Engineer: The target is the Ras-associating domain of a Rap guanine nucleotide exchange factor from Caenorhabditis elegans. The site covers several strands and a loop.

Target sequence: PEHVLKIYRNDQTFKYLPVYKETSAQNVVQLALQEFNMTAEGSPEWSLCECTVTIDGVIKQRRLPPQMENLAERIALNSRYYLKNNSR

Starting antibody Fv: VH: EVQLVQSGAEVKKPGESLKISCKGSGYSFTYDGDGWVRQMPGKGLEWMGIIYPLDSDIRYSPSFQGQVTISADKSISTAYLQWSSLKASDTAMYYCARIDVGDTGHGSFDYWGQGTLVTVSS VL: QSVLTQPPSVSGAPGQRVTISCTGSSSNIGSDTYVHWYQQLPGTAPKLLIYGNNQRPSGVPDRFSGSKSGTSASLAITGLQSEDEADYYCQSFDIILDAGVFGGGTKLTVL

Predicted structure:
Amino acid sequence: PEHVLKIYRNDQTFKYLPVYKETSAQNVVQLALQEFNMTAEGSPEWSLCECTVTIDGVIKQRRLPPQMENLAERIALNSRYYLKNNSR
Amino acid sequence: EVQLVQSGAEVKKPGESLKISCKGSGYSFTYDGDGWVRQMPGKGLEWMGIIYPLDSDIRYSPSFQGQVTISADKSISTAYLQWSSLKASDTAMYYCARIDVGDTGHGSFDYWGQGTLVTVSS
Amino acid sequence: QSVLTQPPSVSGAPGQRVTISCTGSSSNIGSDTYVHWYQQLPGTAPKLLIYGNNQRPSGVPDRFSGSKSGTSASLAITGLQSEDEADYYCQSFDIILDAGVFGGGTKLTVL
Repeated sequence: PEHVLKIYRNDQTFKYLPVYKETSAQNVVQLALQEFNMTAEGSPEWSLCECTVTIDGVIKQRRLPPQMENLAERIALNSRYYLKNNSR
Repeated sequence: EVQLVQSGAEVKKPGESLKISCKGSGYSFTYDGDGWVRQMPGKGLEWMGIIYPLDSDIRYSPSFQGQVTISADKSISTAYLQWSSLKASDTAMYYCARIDVGDTGHGSFDYWGQGTLVTVSS
Repeated sequence: QSVLTQPPSVSGAPGQRVTISCTGSSSNIGSDTYVHWYQQLPGTAPKLLIYGNNQRPSGVPDRFSGSKSGTSASLAITGLQSEDEADYYCQSFDIILDAGVFGGGTKLTVL
């Protein structure tokens, strides 16, 4: 794999995930659940979010389309990818 | 086994520079984190900052932002804490500690170095 | 002035139970955050005692336990022993500061 993604949880822990340029957001969710030992959770209940934490603590977030690829190069400046539960 | 070995004690004068080191072994230094903790004589622990060497992700406590530089050299599994101009108030014990990025720890400092005593006397 | 508030000292007799509190805010002790505890024996480096609110590393006796409720966490020590005399620190990550924070520390005295 030519890219490494950094995937966070809400507690600000994260995992490094080796991925290919073609790896989709949905596949990243599956890989992240494995790395976090959360495989019993099932990937349809989870999504990948691009989130920015501003200096005053406001979180701006956007769920990624499940088919989106090339995530390592597409990440916006000052943003992080988070593994989020869809039902919160 | 997991070990963090810090550089030896330092006696310095105000205004001098200093770079102390923390060498990790027994784990994947590049893929885990290294943090620095200050303890002034007779005082408690202060979280200074951390580095994740793989992507050079560095986070400083606001109290230490701009006061020290944290860095790492992945090729020798070593993290550094550096001052450009020491003050007498920098006299303290400095610990390094590992942050396990894996499935244990939840961002805790699970293994600690022995400490580096820095004395800055004027 | 520590971000997390701990009592400066607690004491107990051998065999008794003591608790040490750690009070923060939603940005550092909230529903999605984790509190860790460290023991520092005199003249030594700190040692991880409890991680992830309530998990014990290998080698830590089960008379040490942790809990979290609301914006507070607590370390409990049962069956108090003279070797428990140490300083205890809580620690979490503050999502506003994007940095870790320690409590001010609690000196435990065994009477």

Analyst: All structures and outcomes here are computed, not measured, with each effect drawn from comparing predicted interfaces. Numbering is sequential along each chain. Antibody residues are marked heavy or light; unmarked residues are the target's. Each variant is compared with the parent, the best design so far.

Engineer: After heavy p.Asp57Glu, does the antibody bind more or less avidly?

Analyst: Less avidly, the prediction suggests. This CDR-H2 aspartate forms a salt bridge with target Lys6. Glutamate keeps the charge, so its extra length may be the problem, but the variant has no reliable pose to inspect.

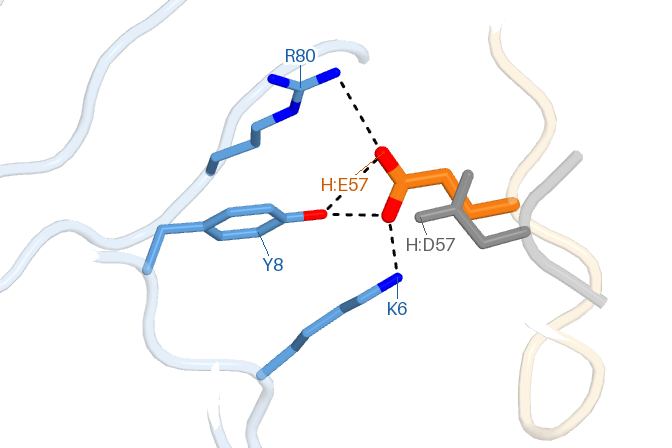
Heavy p.Asp57Glu, old side chain gray and new orange, with target Lys6, Tyr8 and Arg80 in blue. These views use one predicted model apiece and draw its polar contacts as dashes; the text counts only contacts that most of the models share.

Engineer: Does heavy p.Asp103Glu weaken the interaction?

Analyst: No, predicted binding is essentially unaffected, and the parent stays. This CDR-H3 residue loses its hydrogen bond and packing with Asn37, while light Tyr34 picks up Arg9. The Asn37 contact may be dispensable, or its loss offset.

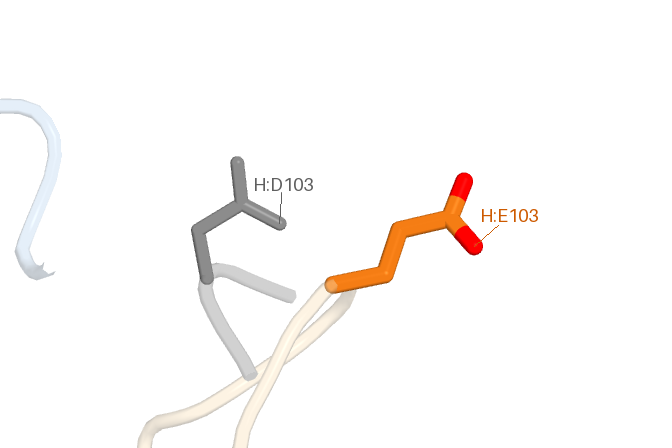
Heavy p.Asp103Glu, with the parent overlaid on the new pose and no target residue close enough to draw.

Engineer: Which way do heavy p.Leu54Val, heavy p.Gly107Arg and light p.Ala99Thr shift affinity?

Analyst: Probably downward, as modelled. In the parent, heavy Leu54 rests against Val4 and Tyr16, heavy Gly107 grazes Thr13, and light Ala99 has no lasting contact. The variant's placement is too uncertain to suggest a cause.

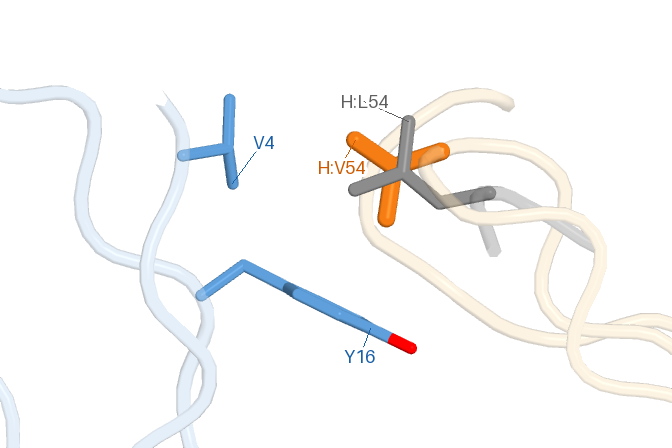
Heavy p.Leu54Val beside target Val4 and Tyr16.

Engineer: Tell me what light p.Asp32Tyr does to affinity.

Analyst: It lowers predicted affinity. The CDR-L1 aspartate hydrogen-bonds to Asn10 in the target's loop. A bulky ring may fit poorly there, though its contacts are unresolved.

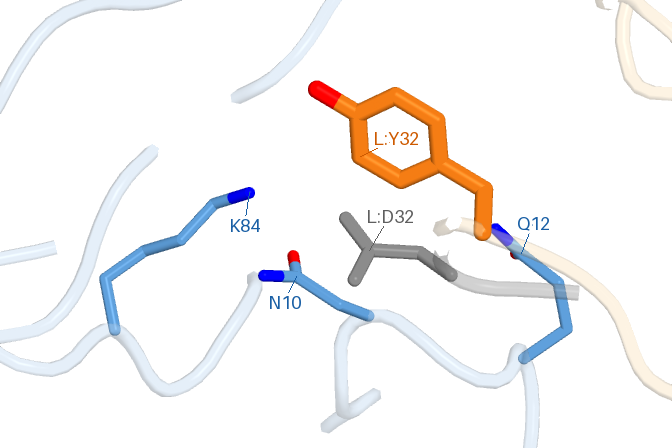
Light p.Asp32Tyr near target Asn10, Gln12 and Lys84, with the parent overlaid on the new pose.

Engineer: Say whether heavy p.Val101Leu hurts or helps binding.

Analyst: It helps predicted binding, and this becomes the parent. Both residues lie against Phe14 and make a backbone hydrogen bond to Lys15, while light Ile95 gains contact with Asp11. The larger hydrophobic side chain may settle CDR-H3 differently in this setting.

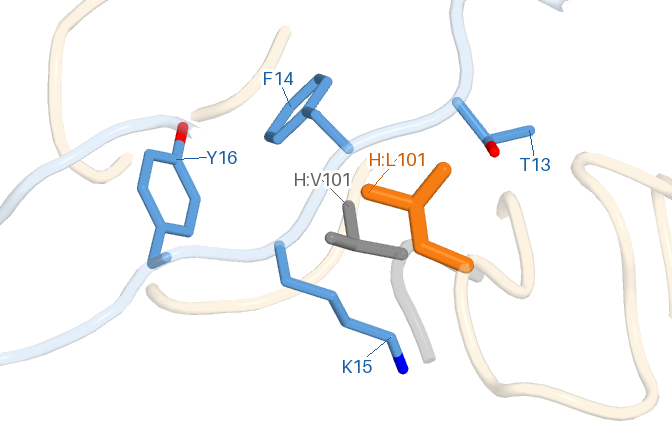
Heavy p.Val101Leu along target Thr13 to Tyr16.

Engineer: Predict the consequence of heavy p.Leu54Val alone for target engagement.

Analyst: No real change is expected, so leucine stays. Valine keeps Tyr16 but loses Val4. The pose shifts, giving heavy Asp57 a salt bridge to Arg80 and costing heavy Leu101 its backbone bond, perhaps an even trade.

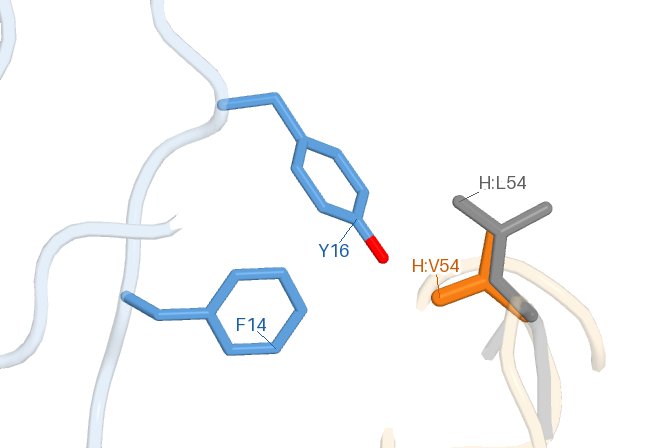
Heavy p.Leu54Val near target Phe14 and Tyr16, with the parent overlaid on the new pose.

Engineer: After light p.Ile95Asn, is binding more or less avid?

Analyst: Far less avid, by prediction. This CDR-L3 isoleucine nestles against Asp11 and Gln12, and no dependable pose emerges with asparagine. Even polar residues offer carbon surfaces, which isoleucine presumably covers better.

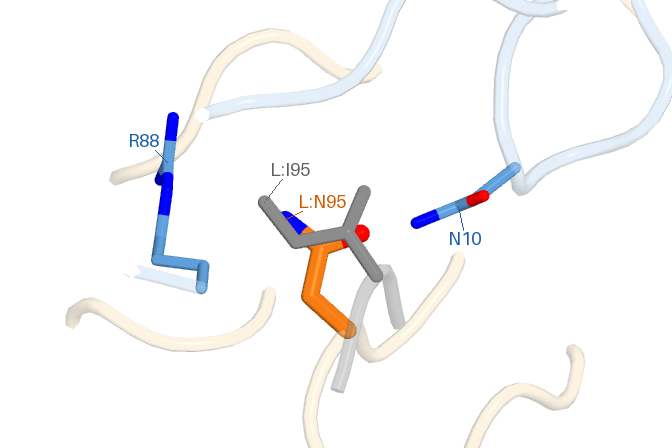
Light p.Ile95Asn near target Asn10 and Arg88, with the parent overlaid on the new pose.

Engineer: Do heavy p.Leu101Val, p.Asp103Gly and p.Gly107Arg weaken the interaction?

Analyst: No, modelled binding is about the same, and none is kept. Valine retains Phe14, and glycine trades Asn37 for a backbone bond to Lys15. Arginine hydrogen-bonds to the backbone of Asp11 and Gln12. Gains and losses may cancel.

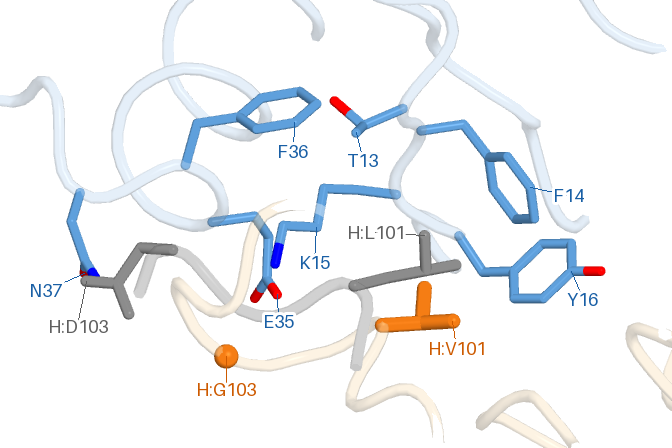
Heavy p.Leu101Val and p.Asp103Gly with target Phe14, Lys15 and Asn37.

Engineer: On this parent, which way do heavy p.Leu54Val, heavy p.Gly107Arg and light p.Tyr34His move affinity?

Analyst: Downward, the prediction says. In a shifted pose, valine holds Val4 and Tyr16, and arginine bonds to the Gln12 backbone. Histidine only brushes Asp11, where tyrosine packed, and light Ile95 loses Asp11 too. A looser hold on that loop may contribute.

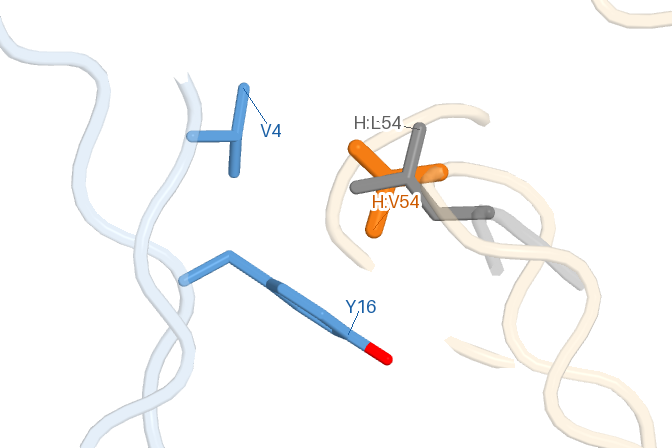
Heavy p.Leu54Val with target Val4 and Tyr16.

Engineer: What does heavy p.Gly102Tyr do to affinity?

Analyst: It lowers computed affinity sharply. The glycine lies just within reach of Lys15, and the variant cannot be placed reliably. CDR-H3 may need glycine's small size or backbone freedom here.

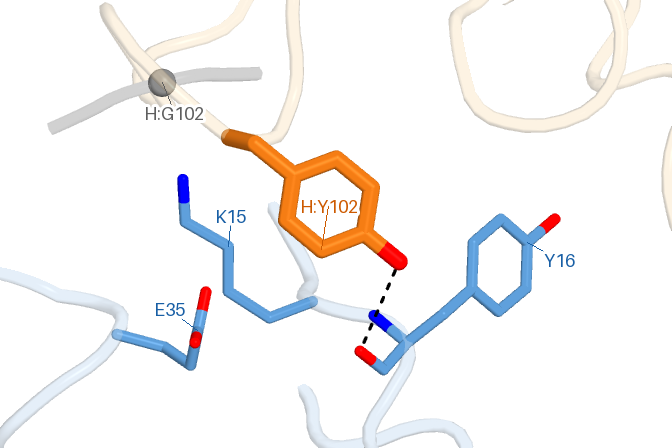
Heavy p.Gly102Tyr near target Lys15, Tyr16 and Glu35.

Engineer: With heavy Leu101 in place, do heavy p.Leu54Val, heavy p.Gly107Arg and light p.Ala99Thr hurt or help?

Analyst: They hurt predicted binding. Valine loses Val4, threonine makes no stable contact, and arginine adds bonds to the Asp11 and Gln12 backbone while lying against Gln12 and Thr13. These contacts don't readily explain the decline.

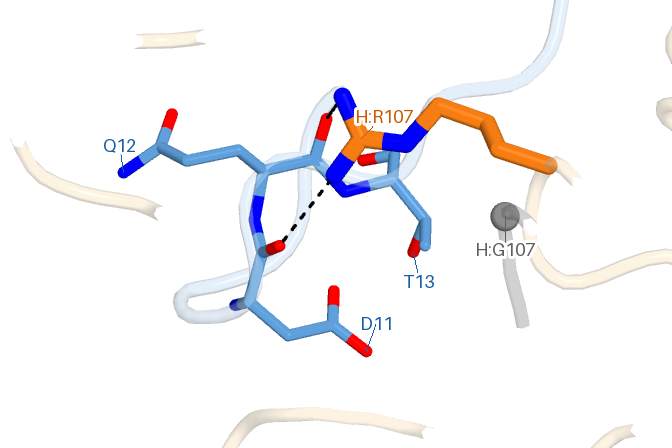
Heavy p.Gly107Arg with target Asp11, Gln12 and Thr13.

Engineer: Predict how heavy p.Ile99Glu, heavy p.Gly107Arg and light p.Tyr34His affect engagement.

Analyst: Much stronger engagement is predicted, and all three enter the parent. Where glycine merely skimmed Thr13, arginine lies across Thr13 and Phe14 and bonds to the Gln12 backbone. Histidine keeps tyrosine's Asp11 packing and adds a hydrogen bond.

Heavy Glu99, like the isoleucine before it, has no steady target contact. It might position the arginine or balance its charge, since the other two changes fared worse alongside heavy p.Leu54Val, but its role isn't isolated.

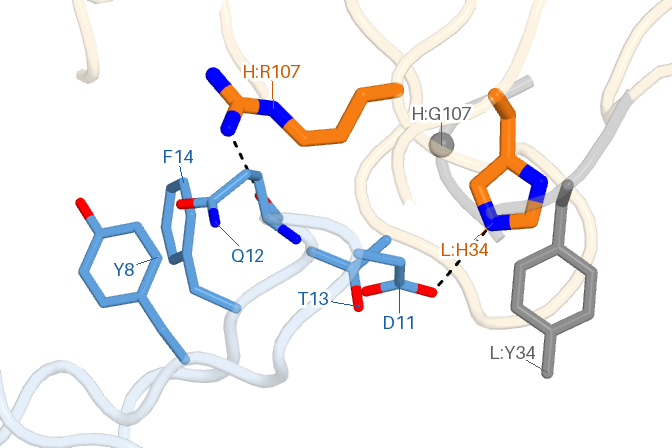
Heavy p.Gly107Arg and light p.Tyr34His with target Tyr8 and Asp11 to Phe14.

Engineer: After heavy p.Asp57Glu, p.Asp103Glu and p.Arg107Asn, does it bind more or less avidly?

Analyst: Less avidly, as computed. Heavy Glu57 bridges both Lys6 and Arg80, but heavy Glu103 lacks the parent's salt bridge to Lys15. Asparagine keeps the Gln12 bond without covering Thr13 and Phe14, and light His34 loses its hydrogen bond. Any of these losses could matter.

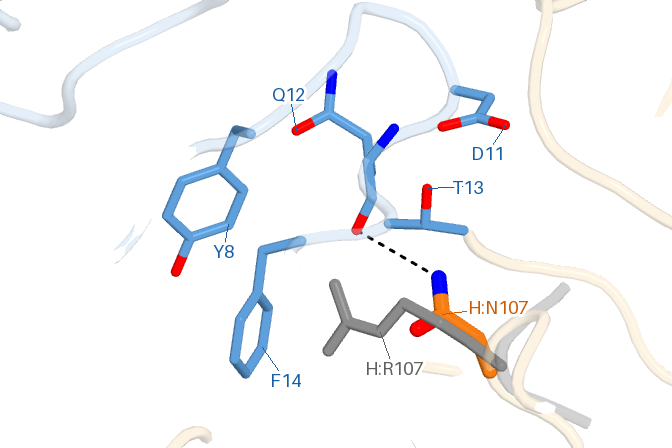
Heavy p.Arg107Asn with target Gln12, Thr13 and Phe14.

Engineer: Does light p.Thr33Asn weaken the interaction?

Analyst: Probably yes, in the prediction. Threonine sits against Gln12, whereas asparagine only skims Asn10 to Gln12, and heavy Leu101 loses its backbone bond. Threonine's compact, branched shape may fit better.

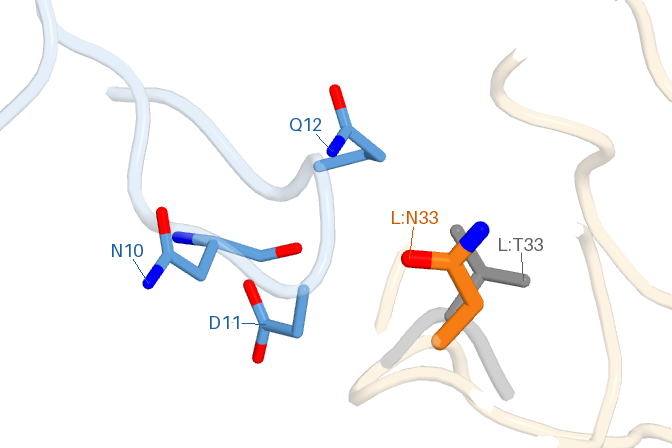
Light p.Thr33Asn beside target Asn10, Asp11 and Gln12.

Engineer: In which direction do heavy p.Arg107Lys, light p.Thr33His and light p.Phe93Asp shift affinity?

Analyst: Predicted affinity drops steeply. Lysine keeps only Thr13, and aspartate gives up phenylalanine's packing against Gln12. The new histidine bonds to the Asp11 backbone, but light His34 loses Asp11 and light Ile95 loses Gln12. Uncovering this stretch seems costly, though no single change can be blamed.

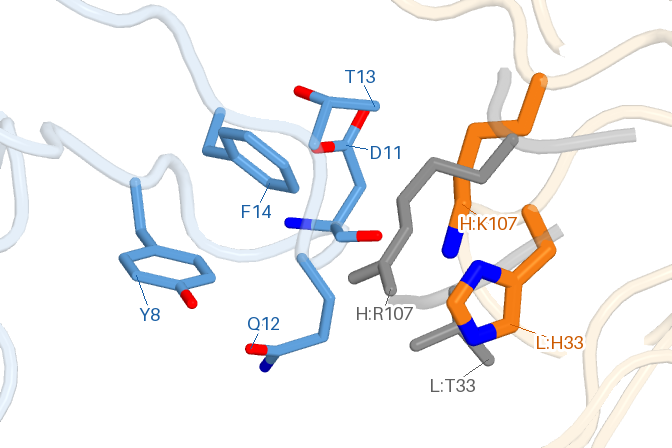
Heavy p.Arg107Lys and light p.Thr33His with target Asp11 to Phe14.

Engineer: Tell me what heavy p.Asp57Tyr does to affinity.

Analyst: It lowers modelled affinity. A hydrogen bond to Arg80 replaces the Lys6 salt bridge. Heavy Arg59 also escapes the like charge of Arg80, but that apparently doesn't repay losing the short acid.

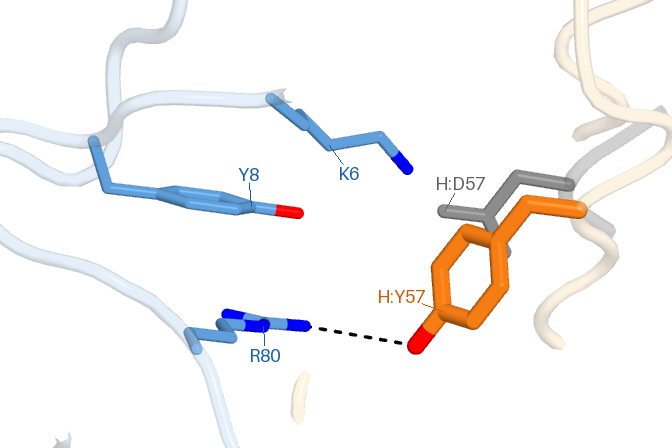
Heavy p.Asp57Tyr with target Lys6, Tyr8 and Arg80.

Engineer: Do heavy p.Leu54Val, p.Leu101Val and p.His106Ser hurt or help?

Analyst: They help predicted binding and are carried forward. Heavy Val54 reaches Val4 as well as Tyr16, heavy Val101 keeps leucine's contacts, and serine drops histidine's faint touch on Thr13. Heavy Tyr31 and heavy Tyr52 close on Tyr16, and heavy Gly102 gains a backbone bond to Lys15, although heavy Asp55 loses its Lys6 salt bridge.

The loops may sit better along the strand. Neither valine beat leucine on its own earlier, so context seems to matter.

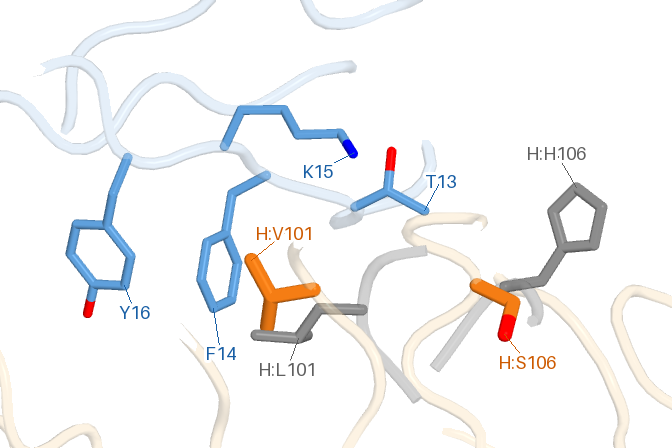
Heavy p.Leu101Val and p.His106Ser along target Thr13 to Tyr16.

Engineer: What follows for engagement from heavy p.Asp55Gln, light p.Thr33Lys and light p.His34Lys?

Analyst: Weaker engagement is expected. Glutamine touches Val4 and Tyr16 but loses aspartate's hydrogen bond to Tyr16. Light Lys33 scarcely reaches Gln12, and light Lys34 meets Asp11 without histidine's hydrogen bond. The pose shifts, and heavy Val101 loses its backbone bond. Positive charge near Asp11 seems no substitute for fit.

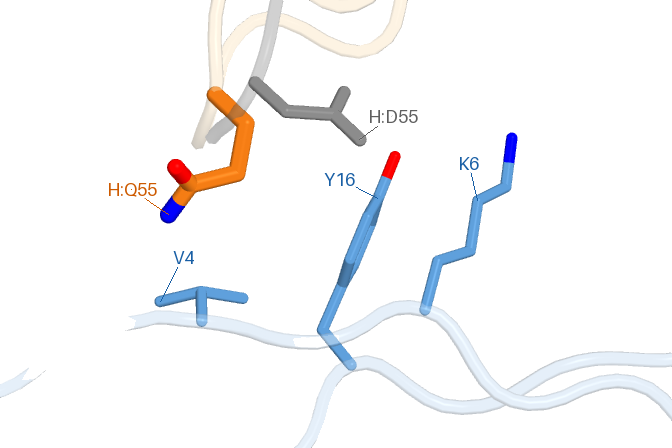
Heavy p.Asp55Gln with target Val4, Lys6 and Tyr16.

Engineer: Which design is best overall?

Analyst: The one with heavy p.Leu54Val, p.Ile99Glu, p.His106Ser and p.Gly107Arg, plus light p.Tyr34His. Heavy position 101 is back to valine. It is predicted to bind far better than the start.

Final sequence: VH: EVQLVQSGAEVKKPGESLKISCKGSGYSFTYDGDGWVRQMPGKGLEWMGIIYPVDSDIRYSPSFQGQVTISADKSISTAYLQWSSLKASDTAMYYCAREDVGDTGSRSFDYWGQGTLVTVSS VL: QSVLTQPPSVSGAPGQRVTISCTGSSSNIGSDTHVHWYQQLPGTAPKLLIYGNNQRPSGVPDRFSGSKSGTSASLAITGLQSEDEADYYCQSFDIILDAGVFGGGTKLTVL

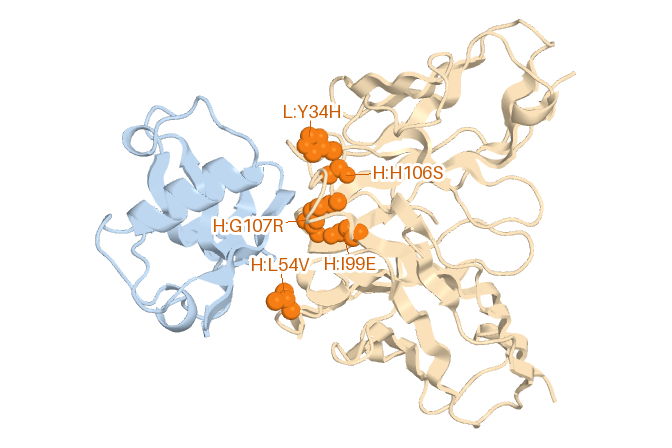
The final complex, target pale blue and antibody pale orange, with side chains that differ from the start as orange spheres.

Engineer: What does this target want from a binder?

Analyst: The predictions favor covering Phe14 and Tyr16 with tyrosines at heavy 31 and 52 and aliphatic side chains at heavy 54 and 101, while the backbone of heavy 101 to 103 hydrogen-bonds to Lys15. Aspartates suit heavy 55, heavy 57 and light 98, facing Tyr16, Lys6 and Arg80 respectively, though the last is never varied.

Along Asp11 to Phe14, they favor heavy Arg107 and light His34 together with heavy Glu99, and close packing around Gln12 by light Thr33, light Phe93 and light Ile95. They disfavor tyrosine at heavy 102 or light 32, replacing heavy Asp57 with something longer, and trading the hydrophobic cover of Gln12 for polar side chains.